# Minibinder variants against an Acinetobacter NlpC/P60 domain-containing protein

The target was an NlpC/P60 domain-containing protein from Acinetobacter.

Target sequence: MSIDNLLDRTWSKGYTCNEFACEAWKQITGKDLSKRIYKVLNGKGRFKRLEEPISPCLVLFKNDDRSPTHVGLFYCDKLLHLTPRGVQFIPLEVVAMHFKEVRYYT

Starting binder sequence: GLSEYDKKLIKYLYGNPSDDFGEKLEEILKEIDEIVKNSKPEELFDKFSKLVEKYGKDDPALYSFTMSKFMDGVLIEN

Predicted complex (target, then binder):
């Protein structure tokens, strides 16, 4: 599945790593992640945690519970994500080195 | 307060924070703890959305932090 049209997204108020992950998820899978988030918060489903990443899956980068977190999408063996510097499609390890833990969800 | 490492990571992930970012971050975390402790599951989306609006309407870094904690809570199932 092509991601070329996602590469020009820019970070701003209201459009950060979270919104980008939702858009990329919808394009790659055809599924609306925002509606799924709504259902999960209303007790109607859950995200499944994976021991190893699959293409595609959500990636959560975290440190301590009181520290910043970051979200991206694992796709074709790379991380697709948005930062203030723009969209990157790079090896997961480049981002993971800044965090204590990486979790995968589908 | 925030460690120097956390400050650098915030700039990398969330853009340039305001001078009161650390203080507001602690407020946000306290409000999240209260929402989780005191709310039924069906109330969470609305309460988190209001929290994002409260802190993030004029501050992109606080918007991003609050949304990320919201997403973190959604992904971690109990």
């Amino acid at each position: 599945m092509s991601i070329d049209n996602l590469l020009d997204r820019t970070w701003s108020k209201g459009y950060t790593c979270n919104e980008f992950a939702c858009e990329a998820w919808k394009q790659i899978t055809g599924k609306d992640l925002s509606k799924r988030i709504y259902k999960v918060l209303n007790g109607k489903g859950r995200f499944k945690r994976l021991e190893e990443p699959i293409s595609p899956c959500l990636v959560l980068f975290k440190n301590d519970d009181r520290s910043p977190t970051h979200v991206g999408l694992f796709y074709c063996d790379k991380l697709l994500h948005l930062t203030p510097r723009g969209v990157q499609f790079i090896p997961l390890e480049v981002v993971a080195m800044h965090f204590k833990e990486v979790r995968y969800y589908t | 307060g925030l460690s120097e490492y956390d400050k650098k990571l915030i700039k990398y992930l969330y853009g340039n924070p305001s001078d009161d970012f650390g203080e507001k971050l602690e407020e946000i975390l306290k409000e999240i703890d209260e929402i989780v402790k005191n709310s039924k599951p069906e109330e969470l989306f609305d309460k988190f959305s209001k929290l994002v609006e409260k802190y993030g309407k004029d501050d992109p870094a606080l918007y991003s932090f609050t949304m990320s904690k919201f997403m973190d809570g959604v992904l971690i199932e109990n």

All structures and changes in binding were computed predictions, not measurements.

## Binder helix 3 and target Leu41

In round 1, the binder mutation Pro41Trp ranked lower than the starting design, which remained the template. Pro41, in helix 3, had only grazed target Leu41 and Asn42. The variant could not be placed reliably on the target, so a lack of room for the indole ring is only a possible explanation.

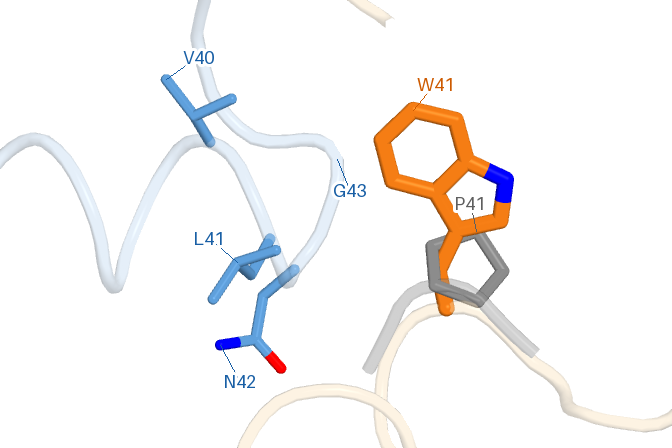
Pro41Trp near target Leu41 and Asn42, with the old side chain in gray, the new one in orange and target residues in blue. The close-ups each come from a single predicted structure, whose polar contacts are dashed; the discussion ignores those that don't recur across predictions.

Leu44Phe, in round 2, was predicted to be harmless but offered no gain and was not kept. Both side chains rested against target Leu41, suggesting that a larger hydrophobic group added little here.

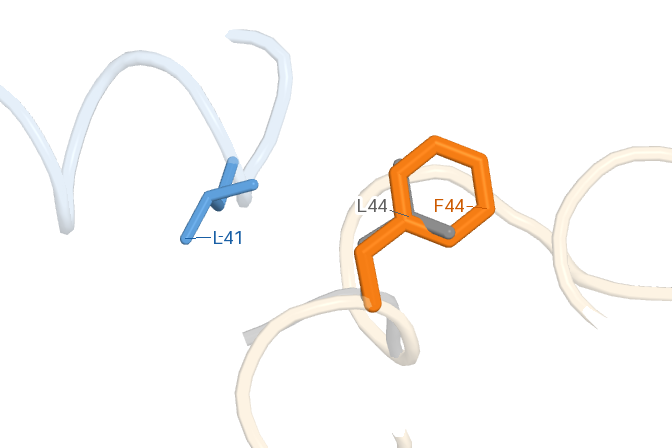
Leu44Phe beside target Leu41.

Round 3 tested Leu44Arg, which ranked level with the template and was set aside. Arginine made no stable contact with the target, while binder Tyr5, Pro41 and Tyr63 gained contacts with target His98, Asn42 and Lys13, respectively. The leucine's packing on target Leu41 was apparently either dispensable or offset by these gains.

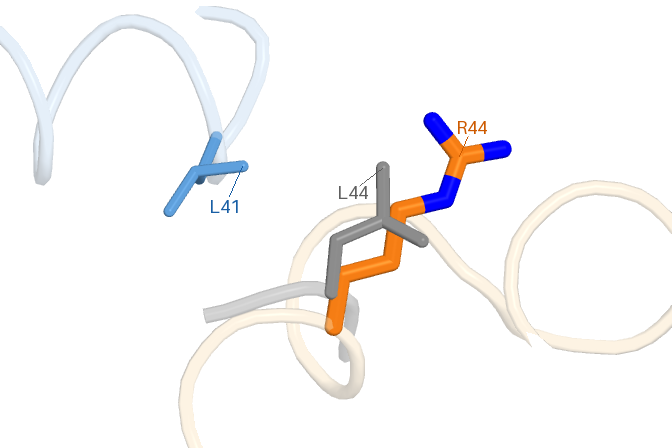
Leu44Arg beside target Leu41.

## Binder helix 1 and target Pro68

Ile10Phe left the ranking unchanged in round 4, and the template kept isoleucine. The ring lay against target Pro68 as isoleucine had, while binder Phe65 lost its contact with that proline. One hydrophobic contact may simply have grown at another's expense.

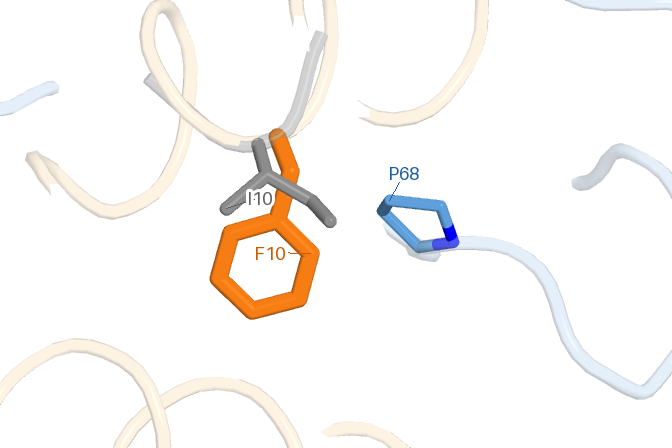
Ile10Phe next to target Pro68.

## Binder helix 4 and the adjoining helix 3

With Phe70Ile in round 5, the modelled interface improved, and the variant became the template. Isoleucine preserved the contact with target Leu41, which binder Phe48 now also reached. Binder Phe65 and Met67 lost their respective contacts with target Pro68 and Asn18. The smaller, branched side chain may have let helices 3 and 4 settle more closely around the target leucine.

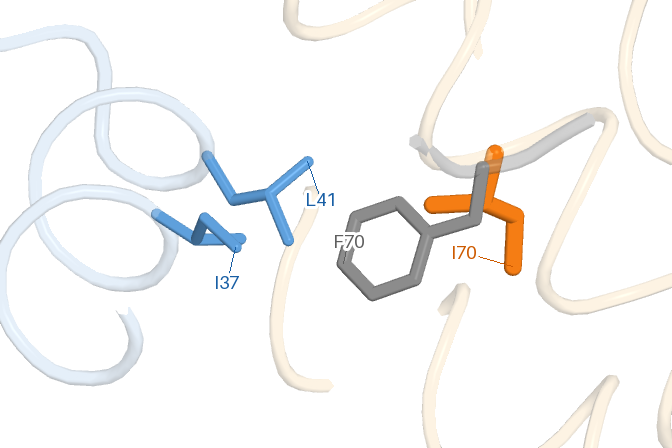
Phe70Ile with target Ile37 and Leu41.

In round 6, Asp72Glu outperformed the template in silico by a wide margin and was carried forward. Aspartate had packed only against target Thr69. Glutamate also reached target Leu60 and Lys62, both in strands, and formed a salt bridge with the lysine. Elsewhere, binder Tyr12 gained a hydrogen bond to target Gln88. Because the charge was unchanged, the benefit probably came from the reach of one extra methylene group, which appeared to outweigh any repulsion from nearby target Asp65.

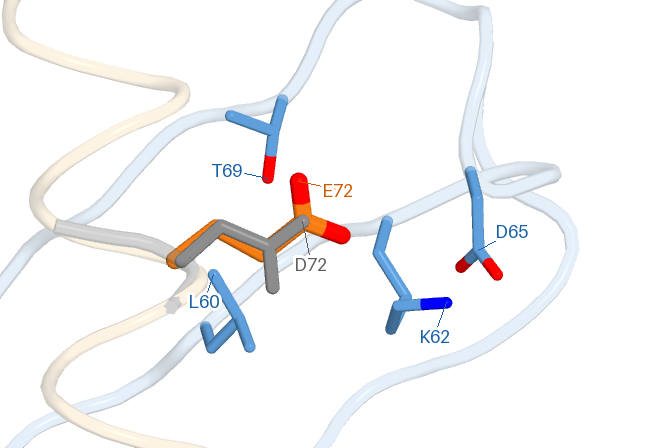
Asp72Glu among target Leu60, Lys62, Asp65 and Thr69.

Round 7 combined Ser64Thr+Leu75Trp+Ile76Tyr, which ranked far lower and was discarded. In the template, binder Ser64 lay against target Thr16, Leu75 against target Phe47, Leu60 and Tyr105, and Ile76 against target Leu60 and Lys62. No dependable arrangement of the complex emerged for the variant. All three mutations added bulk to helix 4, so crowding was plausible, but none could be blamed individually.

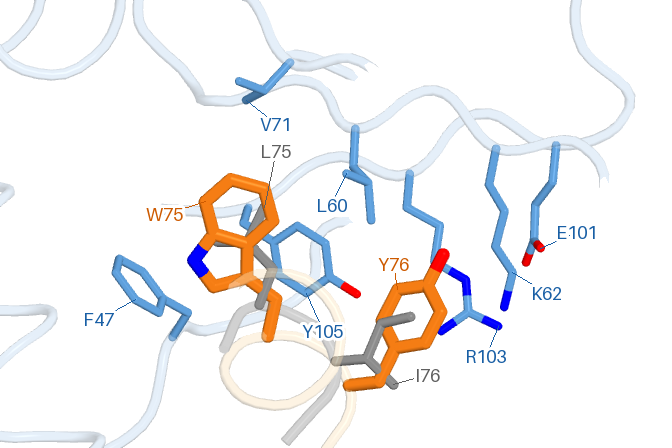
Leu75Trp+Ile76Tyr facing target Phe47, Leu60, Lys62, Arg103 and Tyr105.

Pro41Ser was neutral in the model in round 8 and was not adopted. Like proline, serine only skimmed target Leu41, Asn42 and Gly43. Together with round 1, this suggested a peripheral position that accepted a small residue more readily than a bulky one.

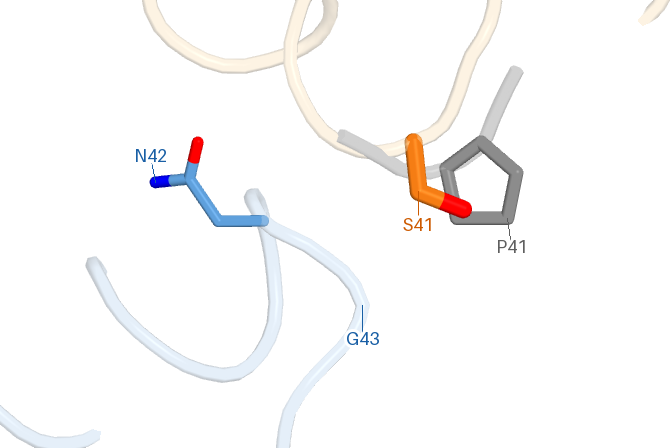
Pro41Ser near target Asn42 and Gly43.

## Binder helices 1 and 4 against the target loops

Leu13Met, in round 9, made the design much less likely to bind, by the model, so leucine stayed. Both residues contacted target His70 and Phe99, and the local contacts did not explain the drop. Farther away, binder Tyr12 lost its contacts with target Thr83 and Gln88, and binder Asp33 its salt bridge with target Arg66, although hydrogen bonds formed elsewhere. The longer, unbranched methionine may have shifted how the binder sat.

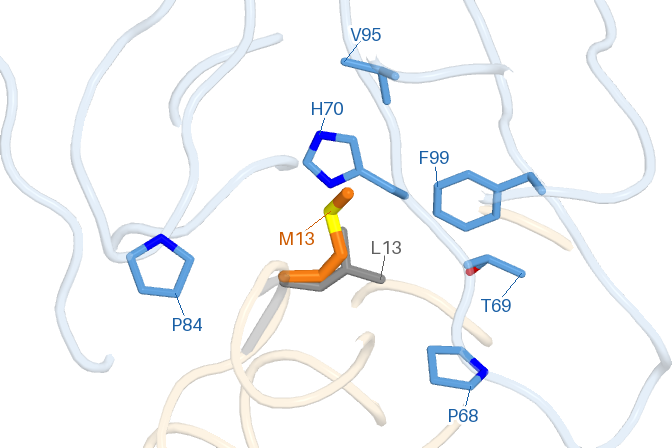
Leu13Met with target His70, Phe99 and surrounding residues.

In round 10, Tyr63Gln underperformed in silico and was dropped. The tyrosine had stretched across target Lys13, Gly14, Thr16 and Glu19, hydrogen-bonding to the glutamate. Glutamine retained the contact with target Lys13 and bonded to the backbone of target Gly14, which apparently could not replace the broad ring and its hydroxyl.

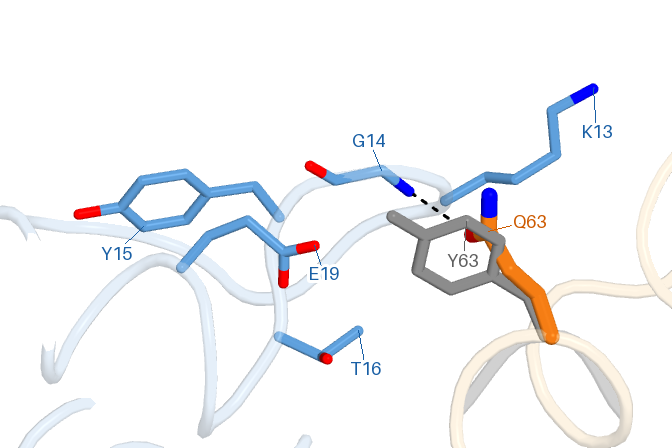
Tyr63Gln alongside target Lys13, Gly14, Thr16 and Glu19.

Tyr5Phe ranked about equal to the template in round 11 and was not retained. Removing the hydroxyl eliminated a hydrogen bond to the backbone of target His98, while the ring still leaned on that residue. The bond therefore seemed to contribute little, as is common when water competes for the same groups.

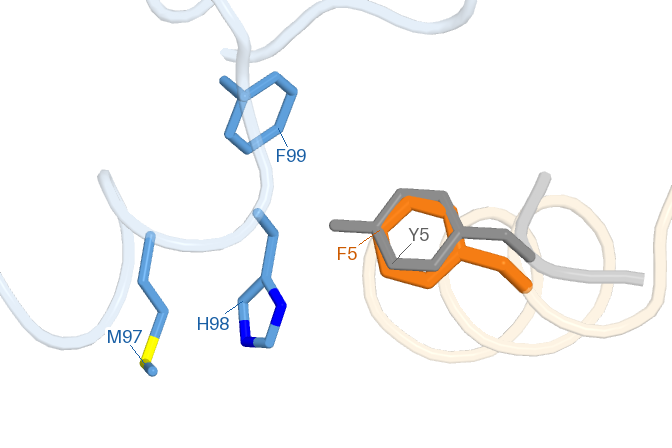
Tyr5Phe near target Met97, His98 and Phe99.

Round 12 introduced Ser64His, and the modelled interface deteriorated sharply, leaving the template unchanged. Serine had sat against target Thr16; histidine kept that contact, touched target Cys17 and hydrogen-bonded to target Trp11. However, binder Tyr63 no longer packed against target Glu19, nor binder Lys69 against target Thr69, and the salt bridge from binder Asp33 to target Arg66 disappeared. The larger side chain probably made its new contacts at the cost of the wider fit.

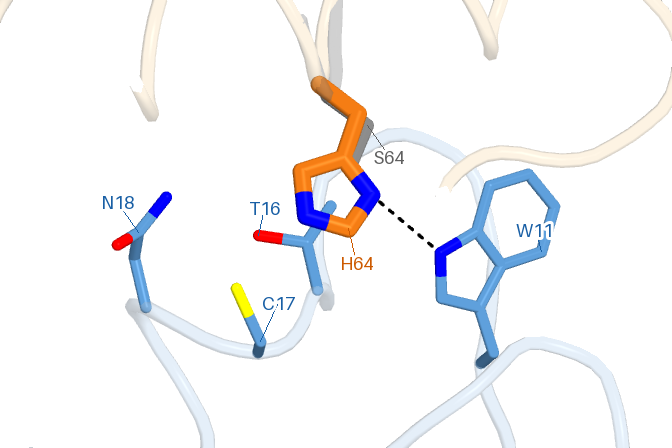
Ser64His among target Trp11, Thr16, Cys17 and Asn18.

Asp6Thr was predicted to be helpful in round 13 and entered the template. Aspartate had made only glancing contact with target Ser67 and Pro68, whereas threonine packed against the proline. A neutral side chain bearing a methyl group presumably suited that nonpolar ring better than a carboxylate did.

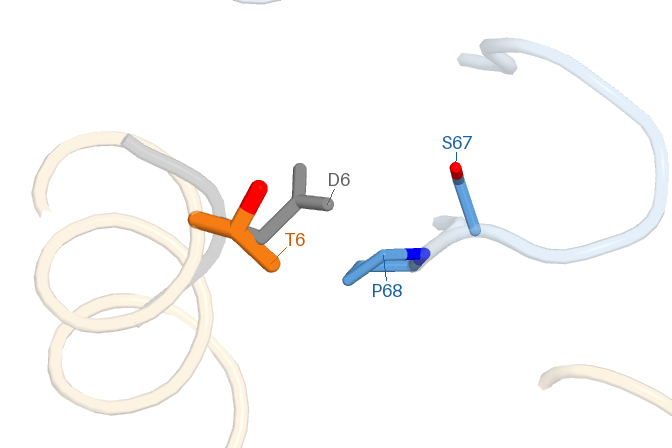
Asp6Thr beside target Ser67 and Pro68.

## The target strands and the interface rim

In round 14, Leu25Met+Phe48Asn+Ile76Glu ranked higher, and all three mutations were carried forward. Binder position 25 scarcely reached target Arg66 before or after, and Asn48 gave up most of the phenylalanine's contact with target Leu41. Binder Ile76 had lain against target Leu60, Lys62 and Arg103. Glutamate kept the leucine contact, formed salt bridges with both basic residues and hydrogen-bonded to target Tyr105. This charge pairing was the likeliest source of the gain, although no variant tested it alone.

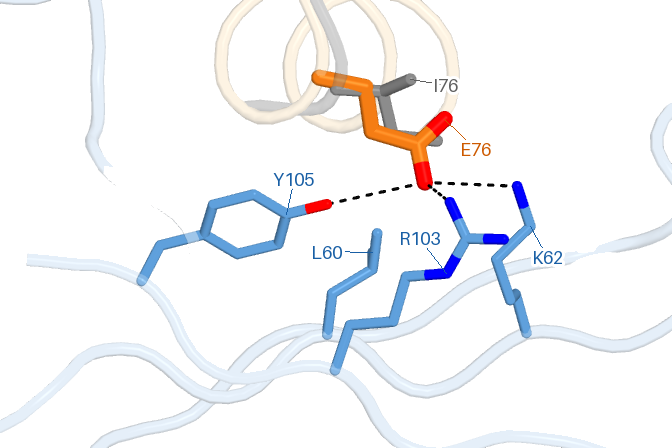
Ile76Glu facing target Leu60, Lys62, Arg103 and Tyr105.

Tyr5Leu made no appreciable difference to the ranking in round 15, and tyrosine was kept. Leucine lost the hydrogen bond to the backbone of target His98 and found no lasting contact in its place. In line with round 11, neither the hydroxyl nor the ring appeared essential.

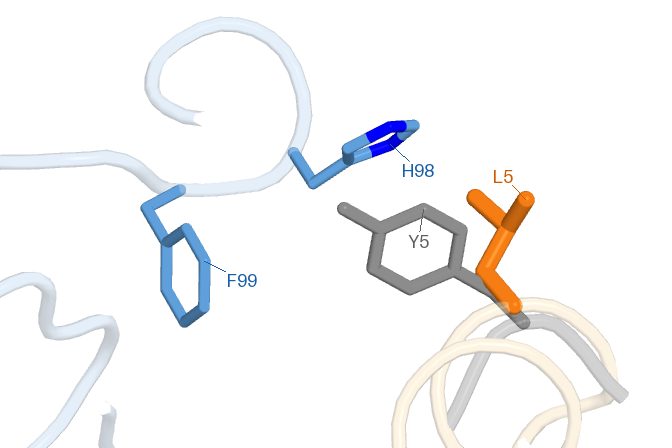
Tyr5Leu near target His98 and Phe99.

In round 16, Gly15Asn performed on a par with the template in silico and was not taken up. In the loop after helix 1, asparagine rested on target Trp11 and Pro84, which glycine had hardly reached. Other contacts shifted both ways: binder Leu9 replaced Ile10 against target Pro68, binder Tyr5 gained a hydrogen bond to target Asn63, and binder Tyr14 lost its bond to the backbone of target Thr69. These changes may have cancelled out.

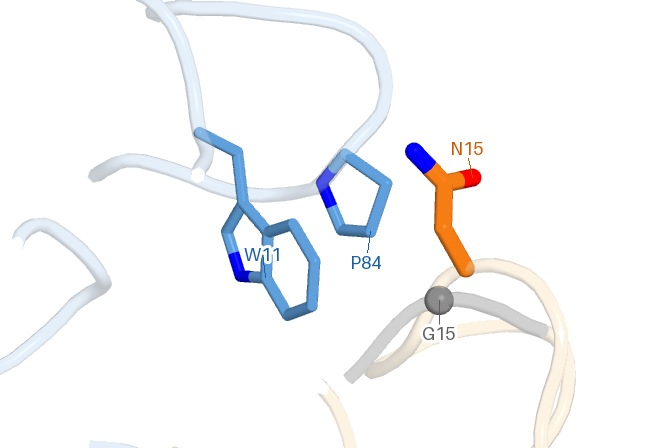
Gly15Asn with target Trp11 and Pro84.

## The whole interface

The best design was the template from round 14, carrying Asp6Thr+Leu25Met+Phe48Asn+Phe70Ile+Asp72Glu+Ile76Glu. It ranked far higher than the starting design, and its interface was predicted with confidence.

Final binder sequence: GLSEYTKKLIKYLYGNPSDDFGEKMEEILKEIDEIVKNSKPEELFDKNSKLVEKYGKDDPALYSFTMSKIMEGVLEEN

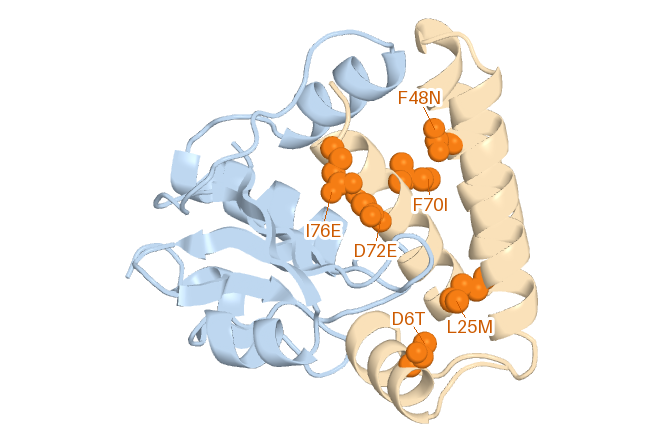
The final complex, with the target in pale blue, the binder in pale orange and side chains that differ from the start as orange spheres.

The predictions favored an interface carried mainly by binder helices 1 and 4. The clearest gain came from glutamate at binder position 72, long enough to pair with target Lys62. A second glutamate at 76, facing target Lys62 and Arg103, was supported only in combination with other mutations.

For nonpolar packing, the models preferred compact, branched binder residues: isoleucine at 70 against target Leu41, threonine at 6 against target Pro68, and leucine at 13 against target His70 and Phe99. Near target Thr16 and Glu19, they favored tyrosine at 63 beside a small serine at 64. Binder positions 5, 10, 15 and 44 tolerated the replacements tried without benefiting from them.

The predictions argued against tryptophan at binder position 41 and glutamine at 63, and more strongly against methionine at 13, histidine at 64, and enlarging positions 64, 75 and 76 together.